# Fitting a helical minibinder to a Trichinella globin

How can a small protein cover an exposed patch of aromatic and aliphatic side chains while accommodating the charged and polar groups around it? Burying nonpolar surface is favorable, but any polar group buried with it needs a partner to replace the water it loses. A largely helical site on a globin family profile domain-containing protein from Trichinella poses this problem for a 67-residue minibinder.

Target sequence: MFSCWRKKRNILQSESPITGRLLVMTNKQYKLLKKSWLALSSCHKAMEAVIYNVEDSEGEWFHALGLTSPHESDQFKQTLTSLGRMYAFFLDYCIMMVFKKPQRVADVCEYVGALHAWKKNILFDARLLLLLKNATIRYFVQLSSKKKKDFCFRVWCIFLNFIFSEVRFFKFIYSSQHNN

Starting binder sequence: MTHFLKLIESNEKAIEKNELRSSDIIIMYEFLKVVYPLIDDEEDKKELKKLLKKMKPIVKEIIKESK

The predicted pose of the binder on its target:
Amino acid sequence: MFSCWRKKRNILQSESPITGRLLVMTNKQYKLLKKSWLALSSCHKAMEAVIYNVEDSEGEWFHALGLTSPHESDQFKQTLTSLGRMYAFFLDYCIMMVFKKPQRVADVCEYVGALHAWKKNILFDARLLLLLKNATIRYFVQLSSKKKKDFCFRVWCIFLNFIFSEVRFFKFIYSSQHNN
Amino acid sequence: MTHFLKLIESNEKAIEKNELRSSDIIIMYEFLKVVYPLIDDEEDKKELKKLLKKMKPIVKEIIKESK
Repeated sequence: MFSCWRKKRNILQSESPITGRLLVMTNKQYKLLKKSWLALSSCHKAMEAVIYNVEDSEGEWFHALGLTSPHESDQFKQTLTSLGRMYAFFLDYCIMMVFKKPQRVADVCEYVGALHAWKKNILFDARLLLLLKNATIRYFVQLSSKKKKDFCFRVWCIFLNFIFSEVRFFKFIYSSQHNN
Repeated sequence: MTHFLKLIESNEKAIEKNELRSSDIIIMYEFLKVVYPLIDDEEDKKELKKLLKKMKPIVKEIIKESK
């Protein structure tokens, strides 16, 4: 799987133009993004809370995760633990790189998109991605001071719009080239 | 300690405690292998390499048992 992704990625980069438009954040925007992230005592626990808060509507998120029984609390806990850590790793890498090396953020988003095009994972359905994005934004806006809430909202929107659009785009690209 | 190093440590503990799904261990391993050559910080890279070395035999056993 890893070698297959690398081979397909090289072909796509050589044959199709990848969008040259990368996110450019101002120093002030980036300082807020990084500060709000680093202020977390445990980023993976924070992301577990974000993911947990997505699930509330009609159970769409939990069905999307393959959770079939409300009484399987261990399976539910394992799912939150896994997704919280993966989401935290992903966000941490993207946040640390986006200011000076935005191409590396696009590269990771391509991998995440490709991985989910080839796996049964419905987390990256456009609707479910929107729910996750909004839950993440709410989480950080809720933590910010009153006078910074509007700026916090805008900064996290700009950042998350970029990374989720890239993931969604590459999931689409790699889904149309699926060989299995 | 950065969040990245804290995540690495937390991941090692979660694997030792059997808190992660087998399929997610595989996906996480593959993700972290892609990230490894992209990391500039030598301490982060060294700690990630240690984690990958721990994960490799676990991933191999999961794949073997799934057949």

All structures and binding effects described here are computed, and confirming them would take experiments. Each candidate carries a substitution in the binder and is compared with the incumbent, the best design so far.

## The connecting loop and the nonpolar faces of the helices

With N18T, predicted affinity decreases. Binder N18 lies in the loop between the first two helices, where its backbone hydrogen-bonds to target Q78. The threonine candidate has no reliable bound structure to inspect. Since the original bond uses the backbone, the branched side chain may act by disturbing the shape of the loop.

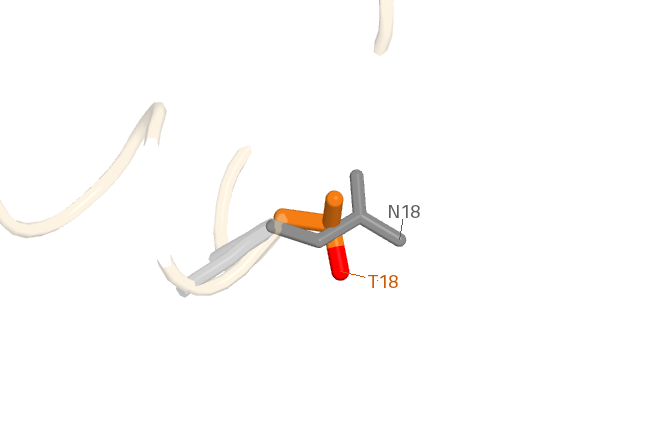
N18T overlaid on the incumbent's pose, with the old side chain gray and the new one orange; target residues, blue in these close-ups, are too distant to appear here. In every panel, a dashed line is a polar contact in that particular model; some don't hold up in repeat predictions, and the text doesn't count them.

L32V also weakens the modelled interaction. In helix 2, binder L32 rests against the ring of target F89, whereas the valine candidate cannot be placed with confidence. Valine is still nonpolar, but it is shorter and less suited to a helix, so it may fail to reach the ring.

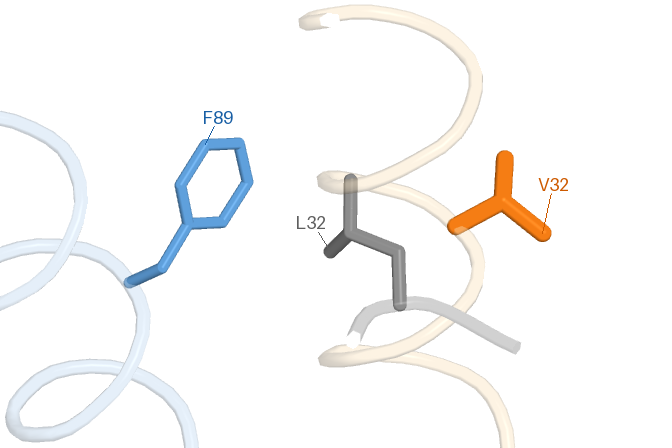
L32V overlaid on the incumbent's pose, beside target F89.

Next door, F31Q lowers predicted affinity. Binder F31 packs against target F90, V108 and Y111, and its backbone hydrogen-bonds to Y111. With glutamine, the binding geometry becomes uncertain. A flexible polar amide is probably a poor replacement for a flat hydrophobic ring in these surroundings.

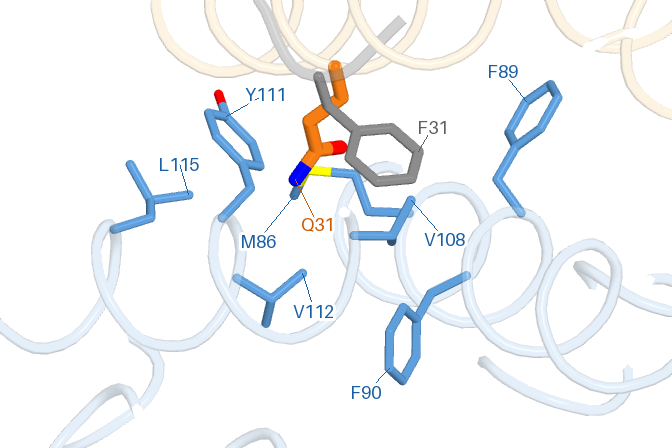
F31Q among target residues including F89, F90, V108 and Y111.

The modelled interaction gets weaker with L7A. From helix 1, binder L7 reaches target C43, H44, A88 and F89. Alanine's methyl group cannot span that patch, which may be why no dependable pose emerges for this candidate.

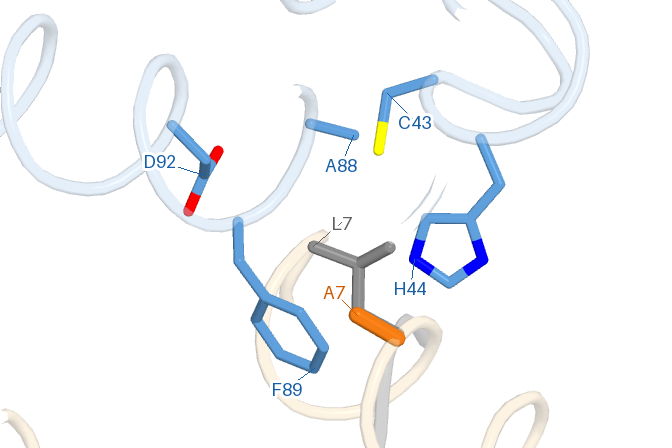
L7A with target C43, H44, A88, F89 and D92.

Back in the loop, E19T decreases predicted affinity. Binder E19 only grazes target Q78, T81 and R85, and the threonine candidate's placement is unresolved. Such marginal contacts do not explain the loss. The starting design remains the incumbent.

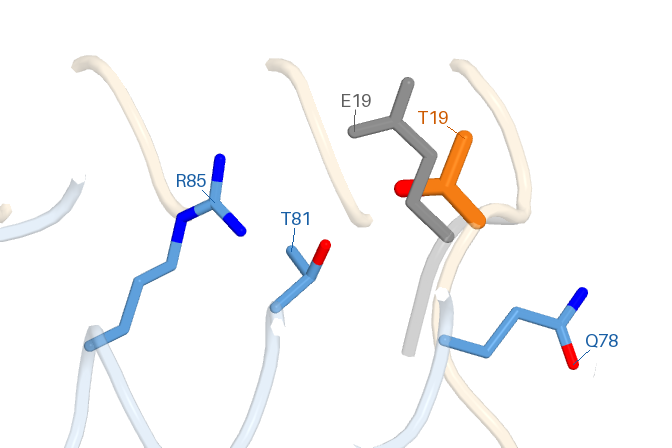
E19T near target Q78, T81 and R85.

## Along helix 2

I27Y strengthens the modelled interaction. Binder I27 makes only glancing contact with target M86, Y111 and L115, while tyrosine extends far enough to pack against target K119 and I122. Its ring can cover nonpolar surface, including the hydrocarbon stem of a lysine, and its hydroxyl tolerates an exposed edge. The added reach is the likely benefit, and the I27Y design becomes the incumbent.

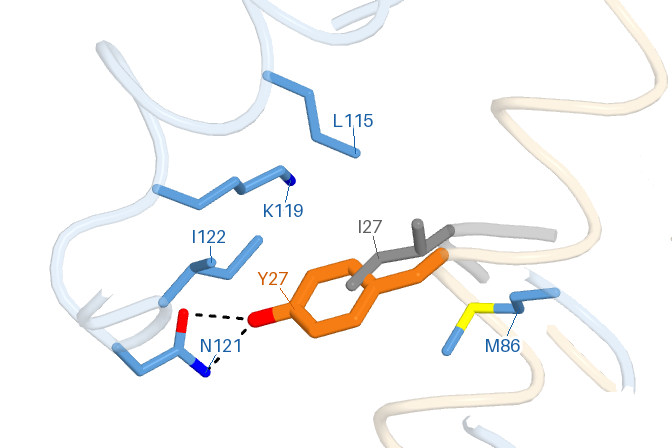
I27Y with target M86, L115, K119, N121 and I122.

On this new background, V34T reduces predicted affinity. Binder V34 lies against target F2, W5 and Y111. Threonine keeps only the Y111 contact, and binder D24 loses its packing on target M86. Valine and threonine have almost the same shape, which suggests that the cost comes from putting a hydroxyl among aromatic rings. The incumbent keeps its valine.

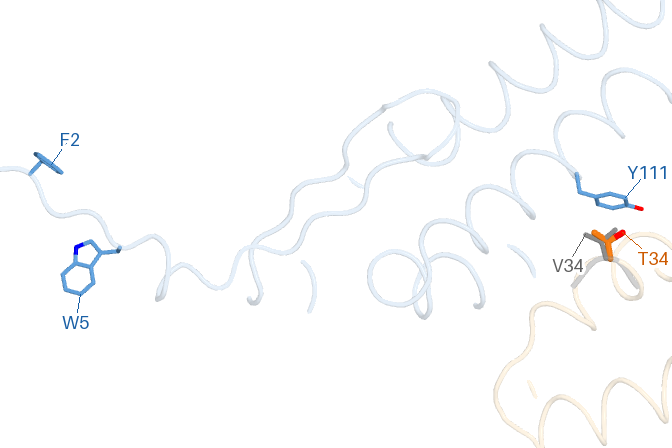
V34T with target F2, W5 and Y111.

L32D makes the modelled interaction much weaker. The contact between binder L32 and target F89 is again at stake, and the candidate has no credible bound arrangement. Aspartate is short like valine, but also charged, and an aromatic face offers little compensation for stripping water from a carboxylate. Both results suggest a need for nonpolar reach at this position.

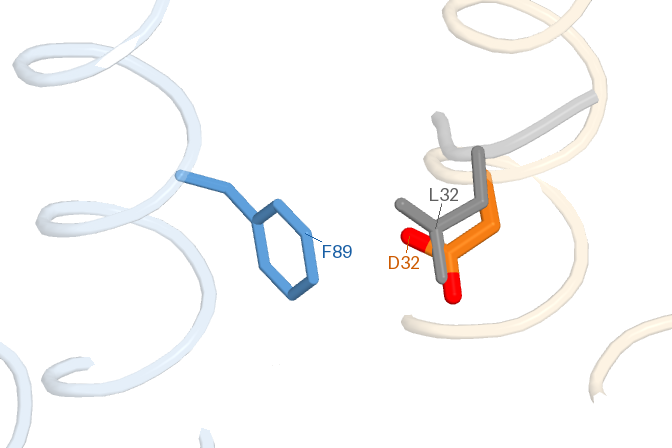
L32D beside target F89.

## Around the target's arginines

With N11S, predicted affinity increases greatly. In helix 1, binder N11 presses its polar amide against target F89, whereas serine forms a hydrogen bond with target R85. Elsewhere, binder M28 gains packing on R85, and binder S10 loses its hydrogen bond to target H44. The gain plausibly comes from pairing a small hydroxyl with arginine while withdrawing an amide from a hydrophobic ring. The incumbent is now I27Y + N11S.

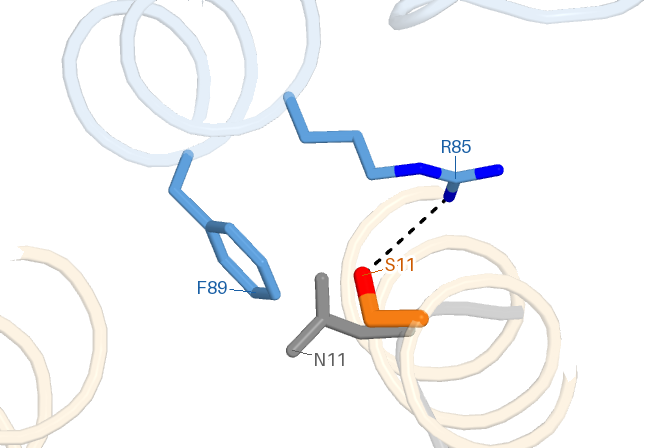
N11S with target R85 and F89.

The modelled interaction gets stronger with L38D. At the end of helix 2, binder L38 packs on target Y93 and hydrogen-bonds to target R104 through its backbone. Aspartate packs against both, forms a hydrogen bond with Y93 and makes a salt bridge with R104. Unlike position 32, this location offers a carboxylate suitable partners, which probably accounts for the different outcome.

Other contacts shift too. Binder R21 gains a hydrogen bond to the backbone of target L65, and binder E30 gains one to target Y111. Binder Y27 trades its contacts with target N121 and I122 for packing on L115, while binder D40 gives up its own salt bridge to R104. The substitution is carried forward, making I27Y + N11S + L38D the incumbent.

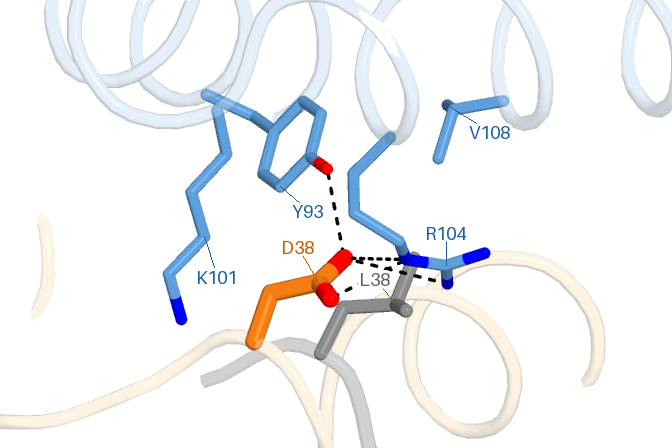
L38D with target Y93, K101, R104 and V108.

## Contacts in the loop and on both helices

R21K leaves predicted affinity essentially unchanged. In the binder's loop, lysine preserves arginine's packing on target T79 and the backbone hydrogen bond to target S82, but drops the bond to the backbone of target L65. That bond appears dispensable when a long, positive side chain remains. With no advantage to the change, R21 stays.

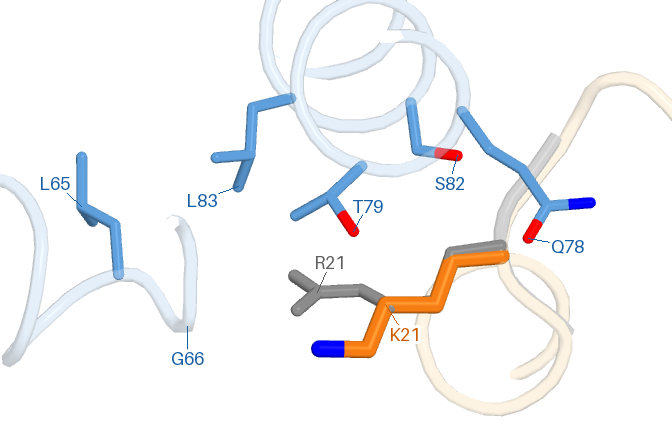
R21K with target residues including L65, T79 and S82.

The modelled interaction holds steady with F4I. Near the start of helix 1, binder F4 packs against target F89, whereas I4 instead makes a backbone hydrogen bond to target D92. Binder T2 gains packing on target M96, and binder H3 exchanges its bond to the backbone of target L40 for one from its own backbone to D92. These new contacts may offset the lost ring contact. The incumbent retains F4.

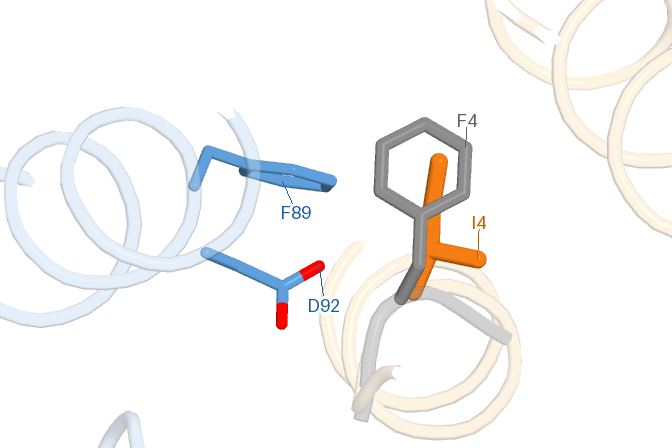
F4I with target F89 and D92.

F31K causes a large decrease in predicted affinity. In the incumbent, binder F31 nestles among target F89, F90, Y93, V108 and V112. The lysine candidate cannot be confidently positioned, and the same pose would presumably bury its charge without a partner. Together with F31Q, this points to a hydrophobic pocket that accepts polar groups poorly.

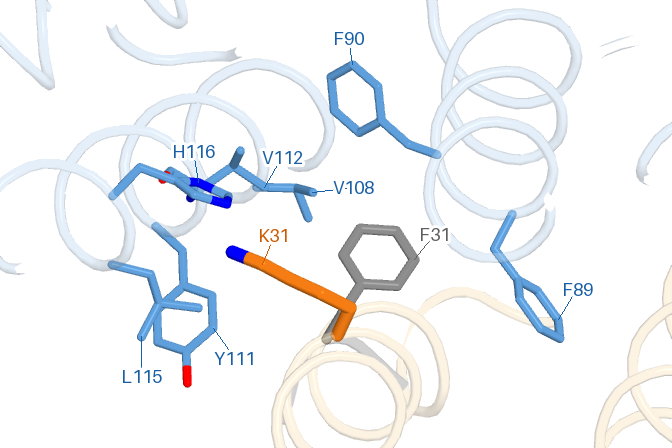
F31K overlaid on the incumbent's pose, among target residues including F89, F90, V108 and V112.

Predicted affinity is about the same with L7I. Isoleucine keeps leucine's contacts with target C43, A88 and F89, and touches R85 in place of H44. Binder S10 picks up packing on H44, binder F4 packs on target D92, and binder H3 hydrogen-bonds to the backbone of target L38. Helix 1 seems able to adjust around a differently branched side chain, though the candidate does not displace the incumbent.

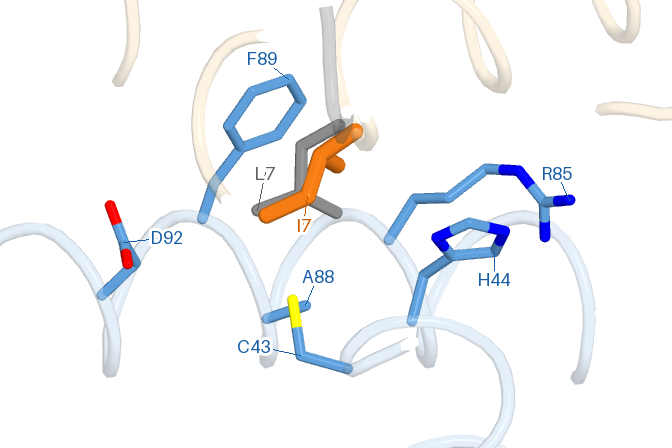
L7I with target C43, H44, R85, A88, F89 and D92.

V34A makes no appreciable difference to the modelled interaction and is not adopted. Alanine still packs on target Y111, while the backbone hydrogen bond at this position switches from target R104 to target R6. Binder F31 loses contact with target Y93. Since a smaller side chain is tolerated, the earlier cost of threonine may reflect polarity more than lost packing, although the two were tested on different backgrounds.

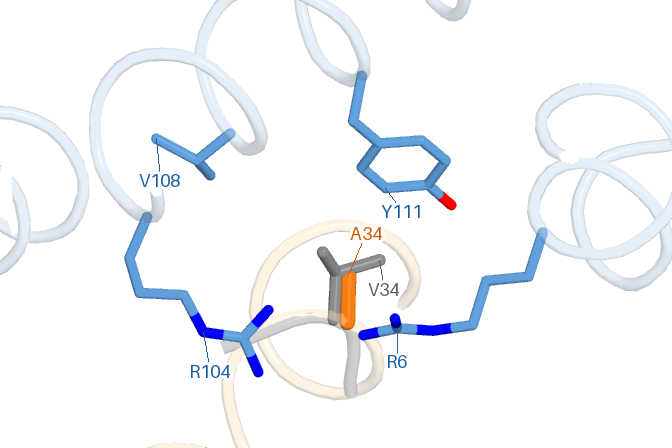
V34A with target R6, R104, V108 and Y111.

L7A, now made on the current incumbent, leaves predicted affinity roughly level. Of leucine's target partners, alanine keeps only F89, and binder F31 loses its contact with target Y93. In exchange, binder F4 packs on target D92, binder S10 packs on target H44, and binder K6 hydrogen-bonds to the backbone of target S41.

The same substitution weakened the modelled interaction of the starting design. The substitutions accepted since then may anchor the binder well enough to absorb the loss, but the comparison cannot assign this tolerance to any one of them. L7 is retained.

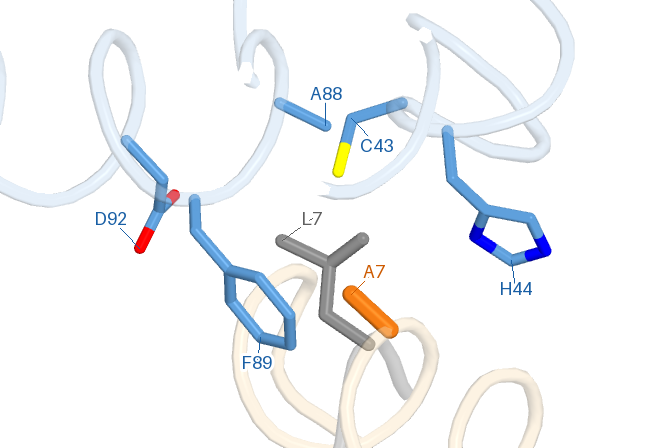
L7A on the updated incumbent, with target C43, H44, A88, F89 and D92.

## The polar margins

With E19S, the modelled interaction is neither clearly stronger nor clearly weaker, so the incumbent stands. Glutamate and serine both merely skim target Q78 and T81, suggesting that this loop position needs no negative charge here. The earlier loss with threonine could reflect its branching or the different background; the contacts do not settle the question.

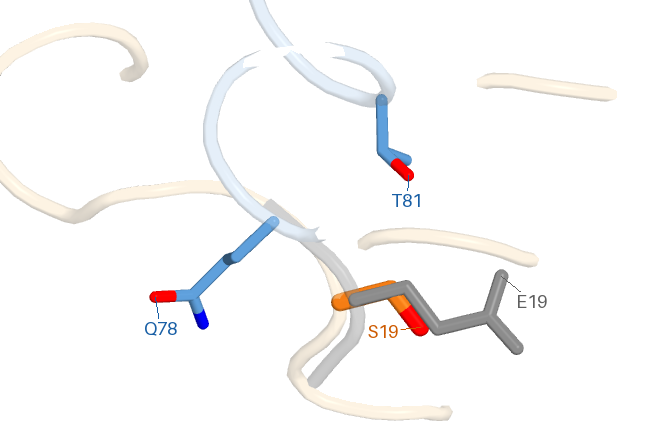
E19S near target Q78 and T81.

D38E has little effect on predicted affinity. The longer acid keeps the salt bridge to target R104 and the packing on target Y93 and R104, but trades the Y93 hydrogen bond for a backbone bond to R104. Binder I39 gains packing on Y93, and binder D40 regains its salt bridge to R104. Further along the interface, binder Y27 loses packing on target L115, binder E30 its bond to target Y111, and binder F31 its contact with Y93. The shared negative charge appears to matter more than side-chain length, and D38 stays.

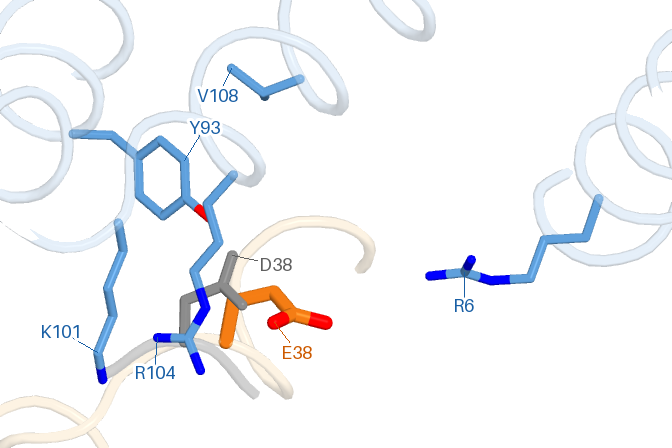
D38E with target residues including Y93, K101 and R104.

## What the target asks of a binder

The best design overall is N11S + I27Y + L38D. Its predicted affinity is much higher than that of the starting design, and its interface is modelled with confidence.

Final binder sequence: MTHFLKLIESSEKAIEKNELRSSDIIYMYEFLKVVYPDIDDEEDKKELKKLLKKMKPIVKEIIKESK

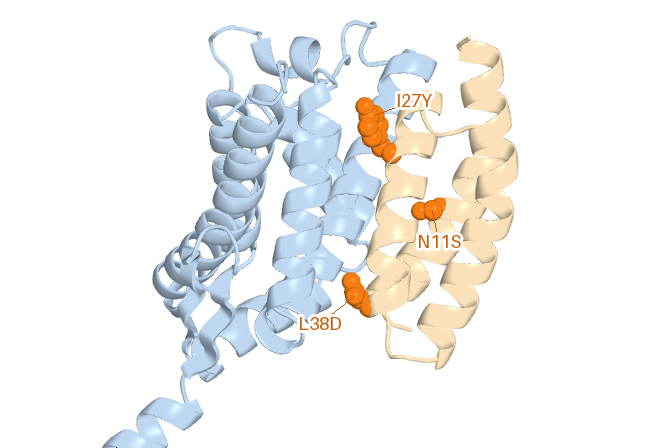
The final complex, with the target pale blue, the binder pale orange and the side chains that differ from the start shown as orange spheres.

The predictions favor a nonpolar center built around target F89. Binder position 31 is best served by phenylalanine in the pocket lined by target F89, F90, Y93, V108 and V112, and position 32 by leucine against F89. Charge at either position brings a large predicted loss, and glutamine at 31 or valine at 32 is also unfavorable. At binder position 27, tyrosine's reach toward target M86, L115 and K119 is preferred to isoleucine. Position 34 suits a small nonpolar residue beside target Y111, with threonine best avoided.

Around this center, the predictions favor polar groups that meet specific partners: serine at binder position 11 facing target R85, and aspartate or glutamate at position 38 facing target R104. In the loop, they favor keeping N18 and avoiding threonine at 18 and 19. Once the three accepted substitutions are in place, binder positions 4, 7, 19 and 21 each tolerate the alternatives tested on that background, with no predicted gain.